Minibinder design against endoribonuclease YbeY

The target is endoribonuclease YbeY from Alphaproteobacteria.

Target sequence: MSRVVLQIADPRWDDPQLTGLAQACAARAIRGHGSERANLRLTSDAEMQRLNRCWRDIDQPTNVLSFPQEDTVSPNEAGPELGDVAIGFETTEREARERGLPLSHHLAHLAVHGMLHLVGFRHDTDPSAKCMEDTERLMLADFGIGDPYLETGAGRK

Starting binder sequence: MSGIEFAQLLGVAMKFAKKKKEEVFDPNAEVEYVVDFDDEKRSAAIELVGGDKRIRIEASLDENDDIVVDIYRIDENGNLEHIERKEKGEL

Structure prediction before any mutation:
């Protein structure tokens, strides 16, 4: 069974319609990947900045961070958890506004993106980036969410 | 079950999960929301887990594609005790 543990660390995220969609997308993204439990933490830019500084040595907020569970026991042993995804409210809301997207759709995309990193997707090469982006498009389309990689807002005043 | 149906069910379950968290758990308690789903049964659930308390809110589609919510308490042995059922006019 795919299980996503939701942590609401900033009350601005406390909207069942918003968080339900993101959790559903996240749960679908990790389905069938061995250890099928992941944590989704919806927080603030203040916490994202601290996490980004701690883990990436970058003292700025960012929209999403993924923390895969280190599996040092055995290559063929699935751990109990895939890891953690953290998403910051202020940056996510600003990006959604700038792109003319519903906050819920942008959040769902970031959640899927973060979860795909937990299951081993990378985008550091052109082929791997295309593979990950195609996977995101297919998953989000199943939820009625448009392609996040289209030039949304192009030509808008 | 489609992603749209899953998200719809989970949104309804989260609505009742928020209410039950406020009703049942101490405001200072650490409570986790654990998502579960079953495509064959066309159901999605939230389990609230905190301290020695576990509440399961399960939303499902009936034969008419209407949403039904069932709320359970899970005891220390993992047994489900049905508490409430919410139907179409109560959602």
């Amino acid at each position: 069974m795919s299980r996503v543990v939701l942590q609401i660390a900033d009350p601005r995220w406390d909207d069942p319609q918003l968080t339900g969609l993101a959790q559903a997308c996240a749960a679908r993204a990790i389905r069938g990947h061995g250890s099928e439990r992941a944590n989704l933490r919806l927080t603030s830019d203040a916490e994202m900045q601290r996490l980004n500084r701690c883990w990436r040595d970058i003292d700025q907020p960012t929209n999403v961070l993924s923390f895969p569970q280190e599996d040092t026991v055995s290559p063929n042993e699935a751990g109990p958890e895939l890891g953690d995804v953290a998403i910051g409210f202020e940056t996510t809301e600003r990006e959604a506004r700038e792109r003319g997207l519903p906050l819920s759709h942008h959040l769902a995309h970031l959640a899927v993106h973060g979860m795909l990193h937990l299951v081993g997707f990378r985008h550091d090469t052109d082929p791997s980036a295309k593979c990950m982006e195609d996977t995101e498009r297919l998953m989000l389309a199943d939820f009625g969410i448009g392609d996040p990689y289209l030039e949304t807002g192009a030509g808008r005043k | 079950m489609s992603g749209i149906e899953f998200a719809q069910l989970l949104g309804v379950a989260m609505k009742f999960a928020k209410k039950k968290k406020e009703e049942v758990f101490d405001p200072n308690a650490e409570v986790e929301y654990v998502v579960d789903f079953d495509d064959e049964k066309r159901s999605a659930a939230i389990e609230l887990v905190g301290g020695d308390k576990r509440i399961r809110i399960e939303a499902s589609l009936d034969e008419n594609d209407d949403i039904v919510v069932d709320i359970y308490r899970i005891d220390e042995n993992g047994n489900l005790e049905h508490i409430e059922r919410k139907e179409k006019g109560e959602l």

All structures here are modeled, and the effects on binding are estimates that no experiment has tested.

The first candidate carries the mutation A7V, and its predicted binding is weakened relative to the running best, here the starting design. Ala7, in the binder's first helix, rests against target Phe143. With valine the complex cannot be modeled reliably, which suggests that a branched side chain is too bulky for this spot.

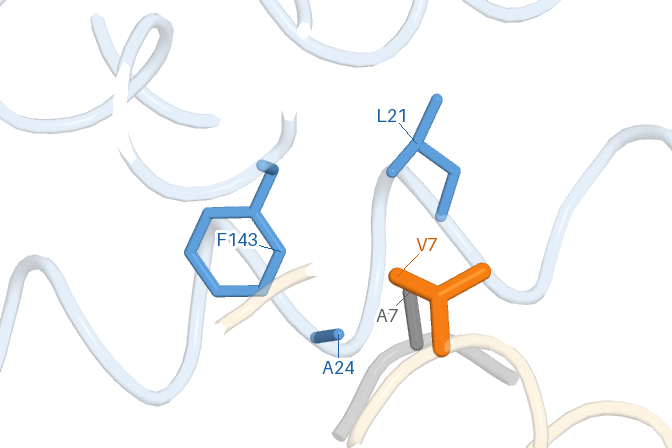
A7V near target Leu21, Ala24 and Phe143, with the old side chain in gray, the new one in orange and target residues in blue. Throughout, dashed lines are the polar contacts of just the one model drawn; the description keeps to bonds found in a majority of the models.

F6M with D39T, compared with the running best, produces looser predicted binding. Binder Phe6 lies against target Ala24, Ala27 and Phe143, while the binder's loop residue Asp39 forms salt bridges with target Arg28 and Arg31. The candidate gives up both a ring and a negative charge, but it has no dependable model to show which matters.

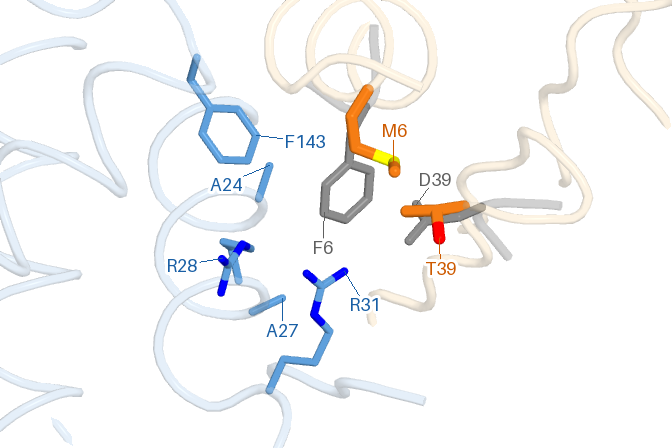
F6M and D39T with target Ala24, Ala27, Arg28, Arg31 and Phe143.

With Y33W and D36Y, the binder is expected to hold the target less avidly. Both positions are on its first strand, where Tyr33 pairs backbone to backbone with target Leu6 and packs against it, and Asp36 touches target Met1. Two larger aromatic side chains might disturb this pairing, though the candidate's placement is too uncertain to tell.

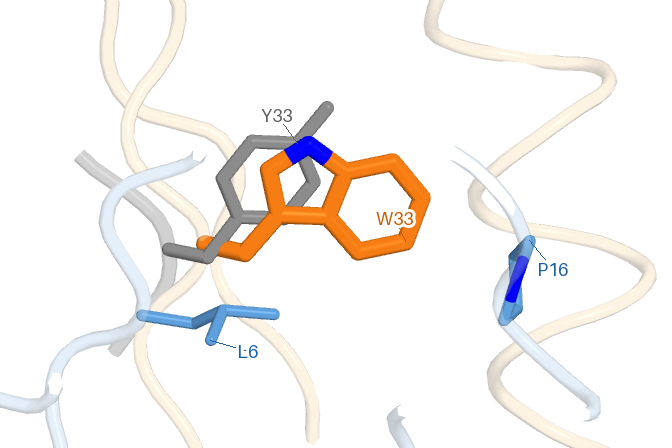
Y33W with target Leu6 and Pro16.

For F6L, A7M and V34T together, the predicted binding outlook is negative. The first two mutations reshape the helix surface that meets target Phe143. The third adds a hydroxyl where binder Val34 leans on target Arg3 and Val5. No clear binding arrangement emerges, and the three effects cannot be separated.

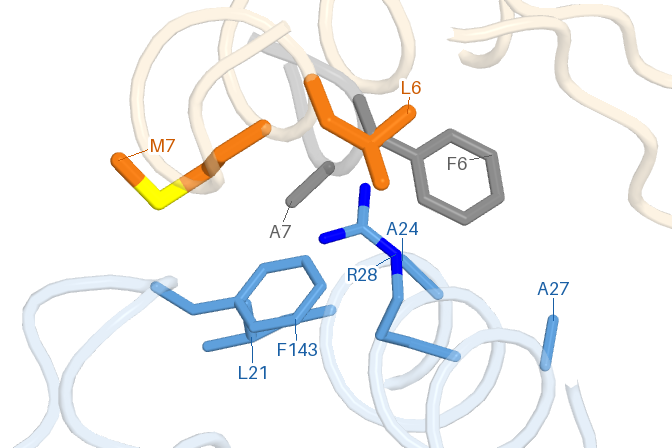
F6L and A7M with target Leu21, Ala24, Ala27, Arg28 and Phe143.

Given E32I, Y33M and V34L, predicted binding drops. These consecutive residues of the binder strand normally lie along target Arg3, Val5 and Leu6. All three replacements are hydrophobic, yet the model finds no convincing fit, so greasy side chains alone do not appear to be enough along this strand.

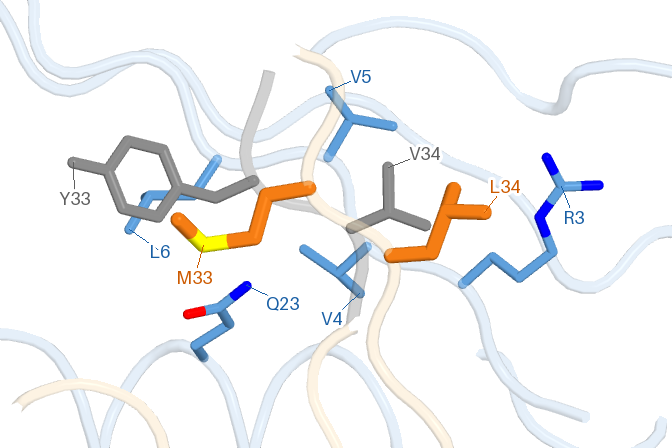
Y33M and V34L with target Arg3, Val4, Val5, Leu6 and Gln23.

Introducing Y33W and D36S into the binder lowers its predicted affinity. Tryptophan again replaces the tyrosine at target Leu6, this time with a small polar residue replacing the aspartate beside target Met1, and again the placement is unreliable. Tryptophan is a natural suspect, but both candidates that carry it also lose Asp36.

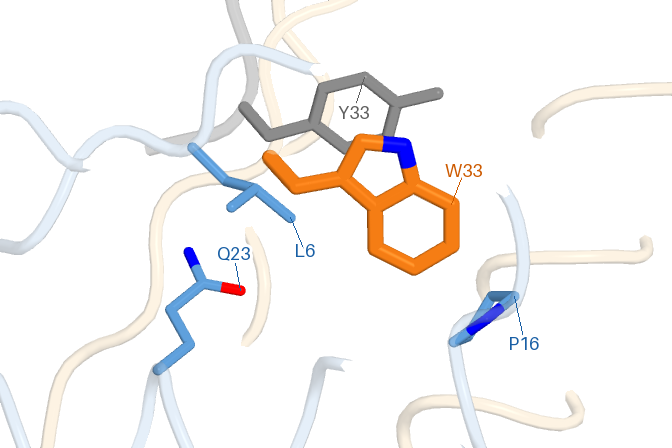
Y33W with target Leu6, Pro16 and Gln23.

The next candidate combines M1E, F6Q and D39Q, and the predicted call is weakened binding. Binder Met1 hydrogen-bonds to target Arg28 through its backbone, which a new side chain need not prevent. The glutamines remove the ring by target Phe143 and the charge that pairs with target Arg28 and Arg31. Either loss could contribute, but the new contacts cannot be read with confidence.

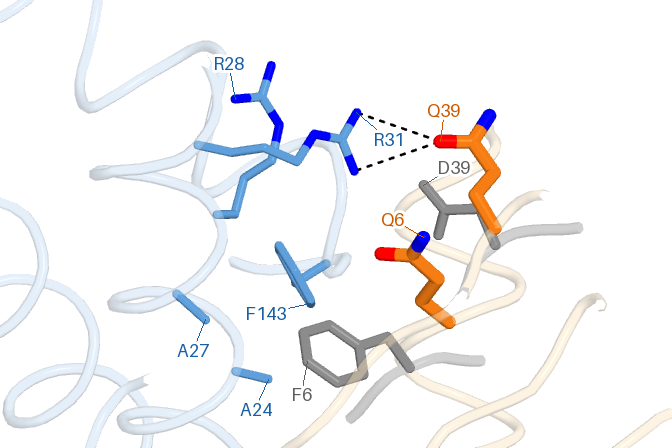
F6Q and D39Q with target Ala24, Ala27, Arg28, Arg31 and Phe143.

M1L, A7I and V35I together produce looser modeled binding than the running best, with no trustworthy arrangement on the target. Binder Val35 pairs with the backbone of target Val4 and touches target Gln23, and isoleucine lengthens it by one carbon. Binder position 7 also grows against target Phe143. Crowding there would fit the earlier valine and methionine results, although only valine is tested alone.

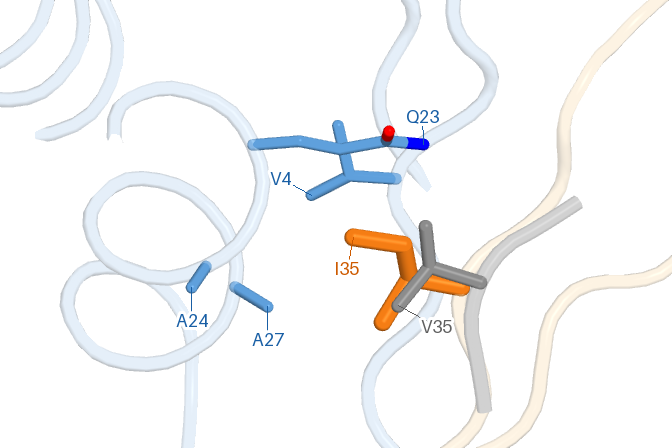
V35I with target Val4, Gln23, Ala24 and Ala27.

With L10M and D36E, the binder is predicted to bind far more avidly. In the binder helix, Met10 keeps leucine's contacts with target Gly20 and Ala24 but not Gln23, while on the strand Glu36 touches target Met1 as aspartate does. Elsewhere, binder Glu32 gains a hydrogen bond to target Gln7, and binder Phe37 loses contact with target Arg31. These small shifts do not explain so large a gain. Both mutations pass into the new running best.

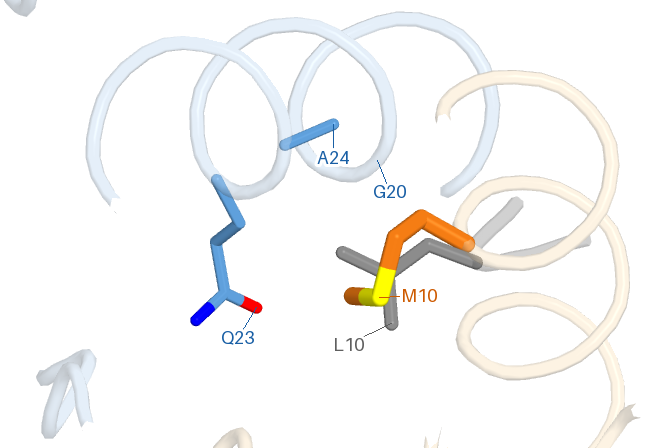
L10M with target Gly20, Gln23 and Ala24.

For K15Y, V35Y and E36F, the predicted outlook is strongly negative. Aromatic rings replace the binder's Lys15 at target Pro16, its Val35 at target Val4 and Gln23, and its Glu36 at target Met1. The complex no longer models reliably. The added bulk may keep the strands from pairing, but no single mutation can be blamed.

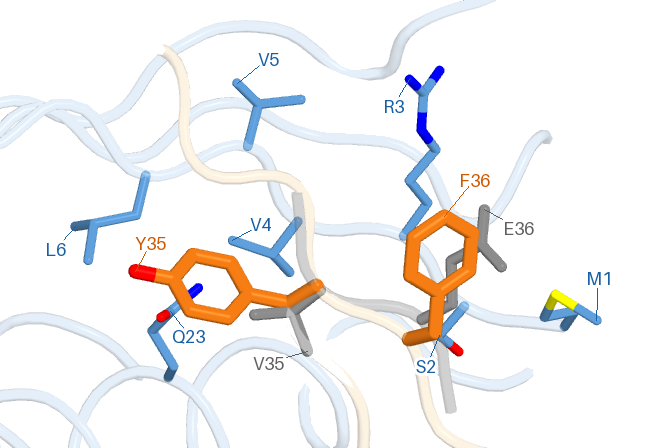
V35Y and E36F, laid onto the earlier design's pose, with target Met1 through Leu6 and Gln23.

Given G11V alone, predicted binding rises sharply. Binder Gly11 only grazes target Pro16 and Gly20, whereas valine packs against target Gln17 and Gly20. Binder Met14 also picks up target Thr19, and binder Phe37 picks up target Ala27 and Arg31. Because target Gly20 has no side chain, it probably leaves a hollow between the helices that valine fills. This candidate becomes the running best.

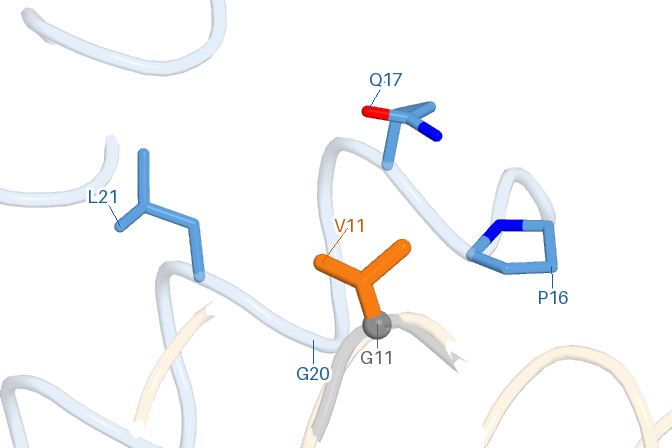
G11V with target Pro16, Gln17, Gly20 and Leu21.

Introducing M10A, V11G and G51D greatly lowers predicted affinity. Binder position 10, which in the running best touches target Gly20, Gln23 and Ala24, keeps only Gly20, and position 11 returns to a glancing contact. The binder also loses contacts with target Thr19 and Arg28, while its Val35 gains packing on target Val4. Binder position 51, in a loop, has no lasting contact either way. Removing Val11 is the likeliest cause, given its effect on its own.

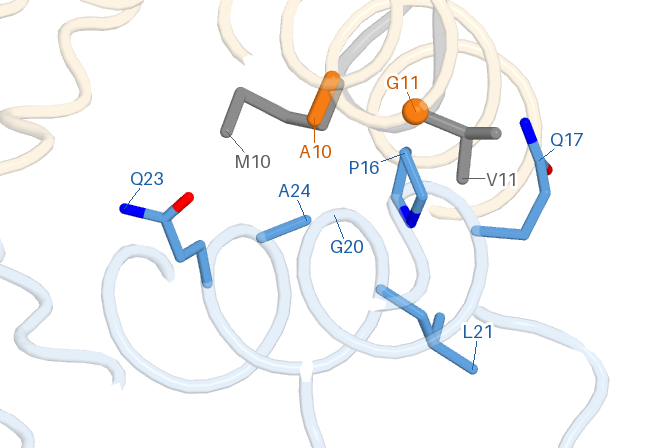
M10A and V11G with target Pro16, Gln17, Gly20, Leu21, Gln23 and Ala24.

The following candidate carries F6E, M10A and D26P, and the predicted call is improved binding. Binder position 6 trades packing on target Ala24, Ala27, Arg28 and Phe143 for salt bridges with target Arg28 and Arg31. Binder Ala10 touches only target Gly20, and the binder's loop position 26 makes no stable contact before or after. On the strand, binder Phe37 exchanges target Arg31 for Ala24, and binder Val35 adds packing on target Val4. The binder's Met1 and Ile4 lose contacts with target Arg28 and Gly144, respectively.

The charge pairing is a plausible source of the gain, since neutral residues at position 6 cannot offer it, but the mutations are not tested separately. Methionine at position 10 is evidently dispensable in this setting. All three mutations enter the running best.

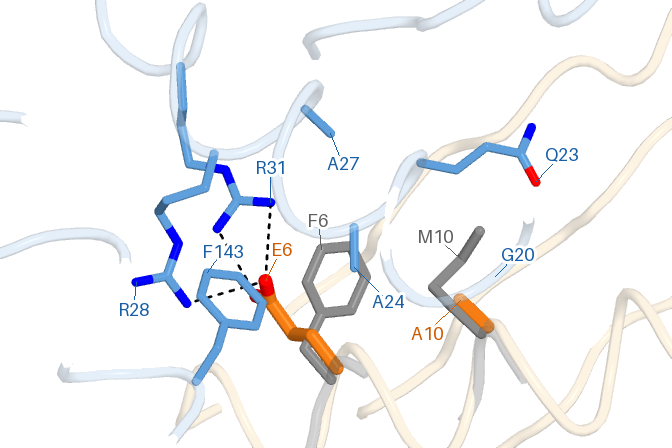
F6E and M10A with target Gly20, Gln23, Ala24, Ala27, Arg28, Arg31 and Phe143.

E32D with Y33K, compared with the running best, produces much looser predicted binding. The shorter binder Asp32 still touches target Val5 but loses the hydrogen bond to target Gln7. Binder Lys33 keeps the backbone bonds to target Leu6 and Gln23 and the packing on Leu6, but loses tyrosine's contact with target Ile8. Binder Met14 gains a contact with target Gly20. Since the strands stay paired, the decline probably reflects side-chain reach and fit at one or both positions.

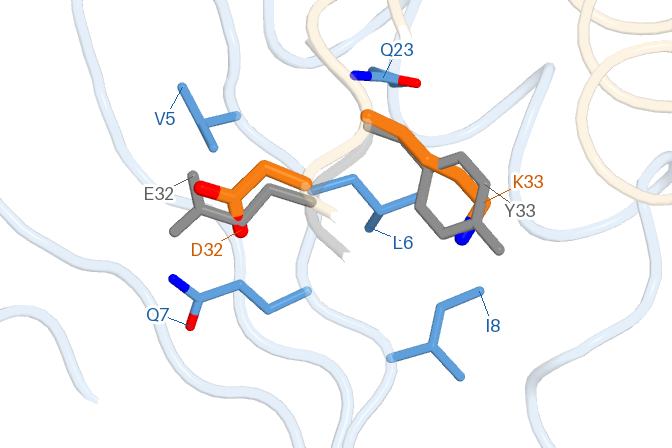
E32D and Y33K with target Val5, Leu6, Gln7, Ile8 and Gln23.

With E36Q, the binder is expected to bind about as before. In the running best, Glu36 packs against target Met1 and Arg3 and forms a salt bridge with that arginine. Glutamine keeps the packing without the bridge, so length and shape seem to matter more here than charge. The running best retains Glu36.

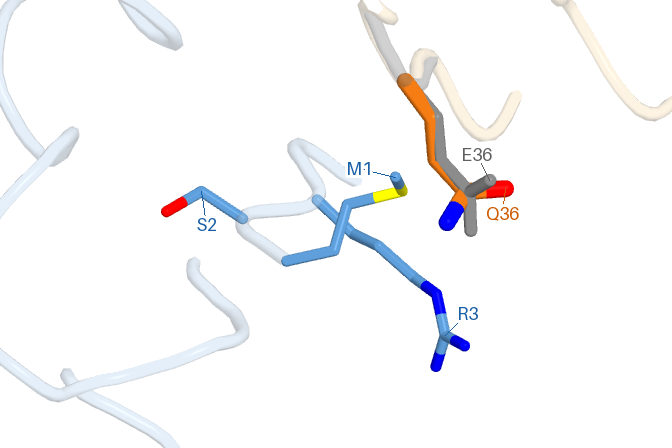
E36Q with target Met1, Ser2 and Arg3.

For S2M and G3A, the predicted outlook is roughly neutral. Binder position 2 makes only marginal contact with either side chain. Binder Ala3, at the start of the helix, packs against target Asp142 and Phe143, but the backbone hydrogen bonds from binder positions 3 and 4 to Asp142 disappear. Binder Met1 regains its backbone bond to target Arg28. The gains and losses appear to cancel, and neither mutation is kept.

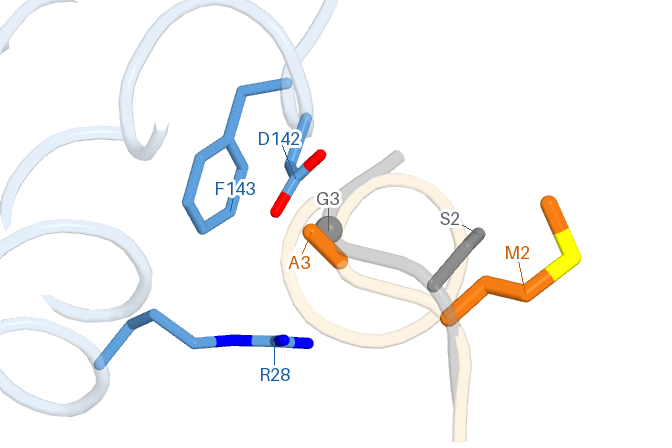
S2M and G3A with target Arg28, Asp142 and Phe143.

The best design overall is the candidate that introduces F6E, M10A and D26P. It differs from the start by F6E, L10A, G11V, D26P and D36E, has a confidently modeled interface, and is predicted to bind far better.

Final binder sequence: MSGIEEAQLAVVAMKFAKKKKEEVFPPNAEVEYVVEFDDEKRSAAIELVGGDKRIRIEASLDENDDIVVDIYRIDENGNLEHIERKEKGEL

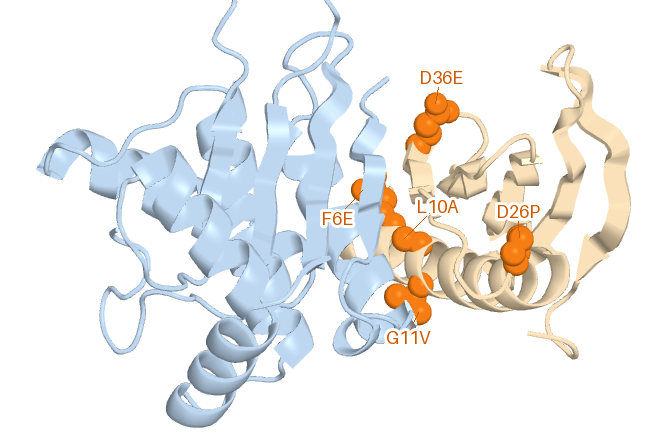
The final complex, with the target in pale blue, the binder in pale orange and side chains that differ from the start as orange spheres.

Against this target, the predictions favor a binder that lays a helix along the target helix around Gly20 and pairs a strand with target Val4 and Leu6. On the binder helix, the clearest preference is for valine over glycine at position 11, facing target Gln17 and Gly20. Alanine suffices at position 10 alongside Val11 and Glu6. Position 7 is best left small against target Phe143, while glutamate at position 6 suits target Arg28 and Arg31, though its benefit is not isolated. Binder Gly3 and Ile4 bond to target Asp142 through their backbones, and binder Met14, Lys15 and Lys18 cover target Pro16.

On the binder strand, the predictions favor keeping Glu32 within reach of target Gln7, Tyr33 over target Leu6 and Ile8, compact valines at 34 and 35, and Phe37 against target Ala24 and Ala27. Position 36 accepts glutamate or glutamine beside target Met1 and Arg3. The changes to avoid are enlarging Ala7 and removing Val11 and, on the weaker evidence of combined mutations, replacing Tyr33, shortening Glu32, neutralizing Asp39 or putting aromatic rings at positions 35 and 36.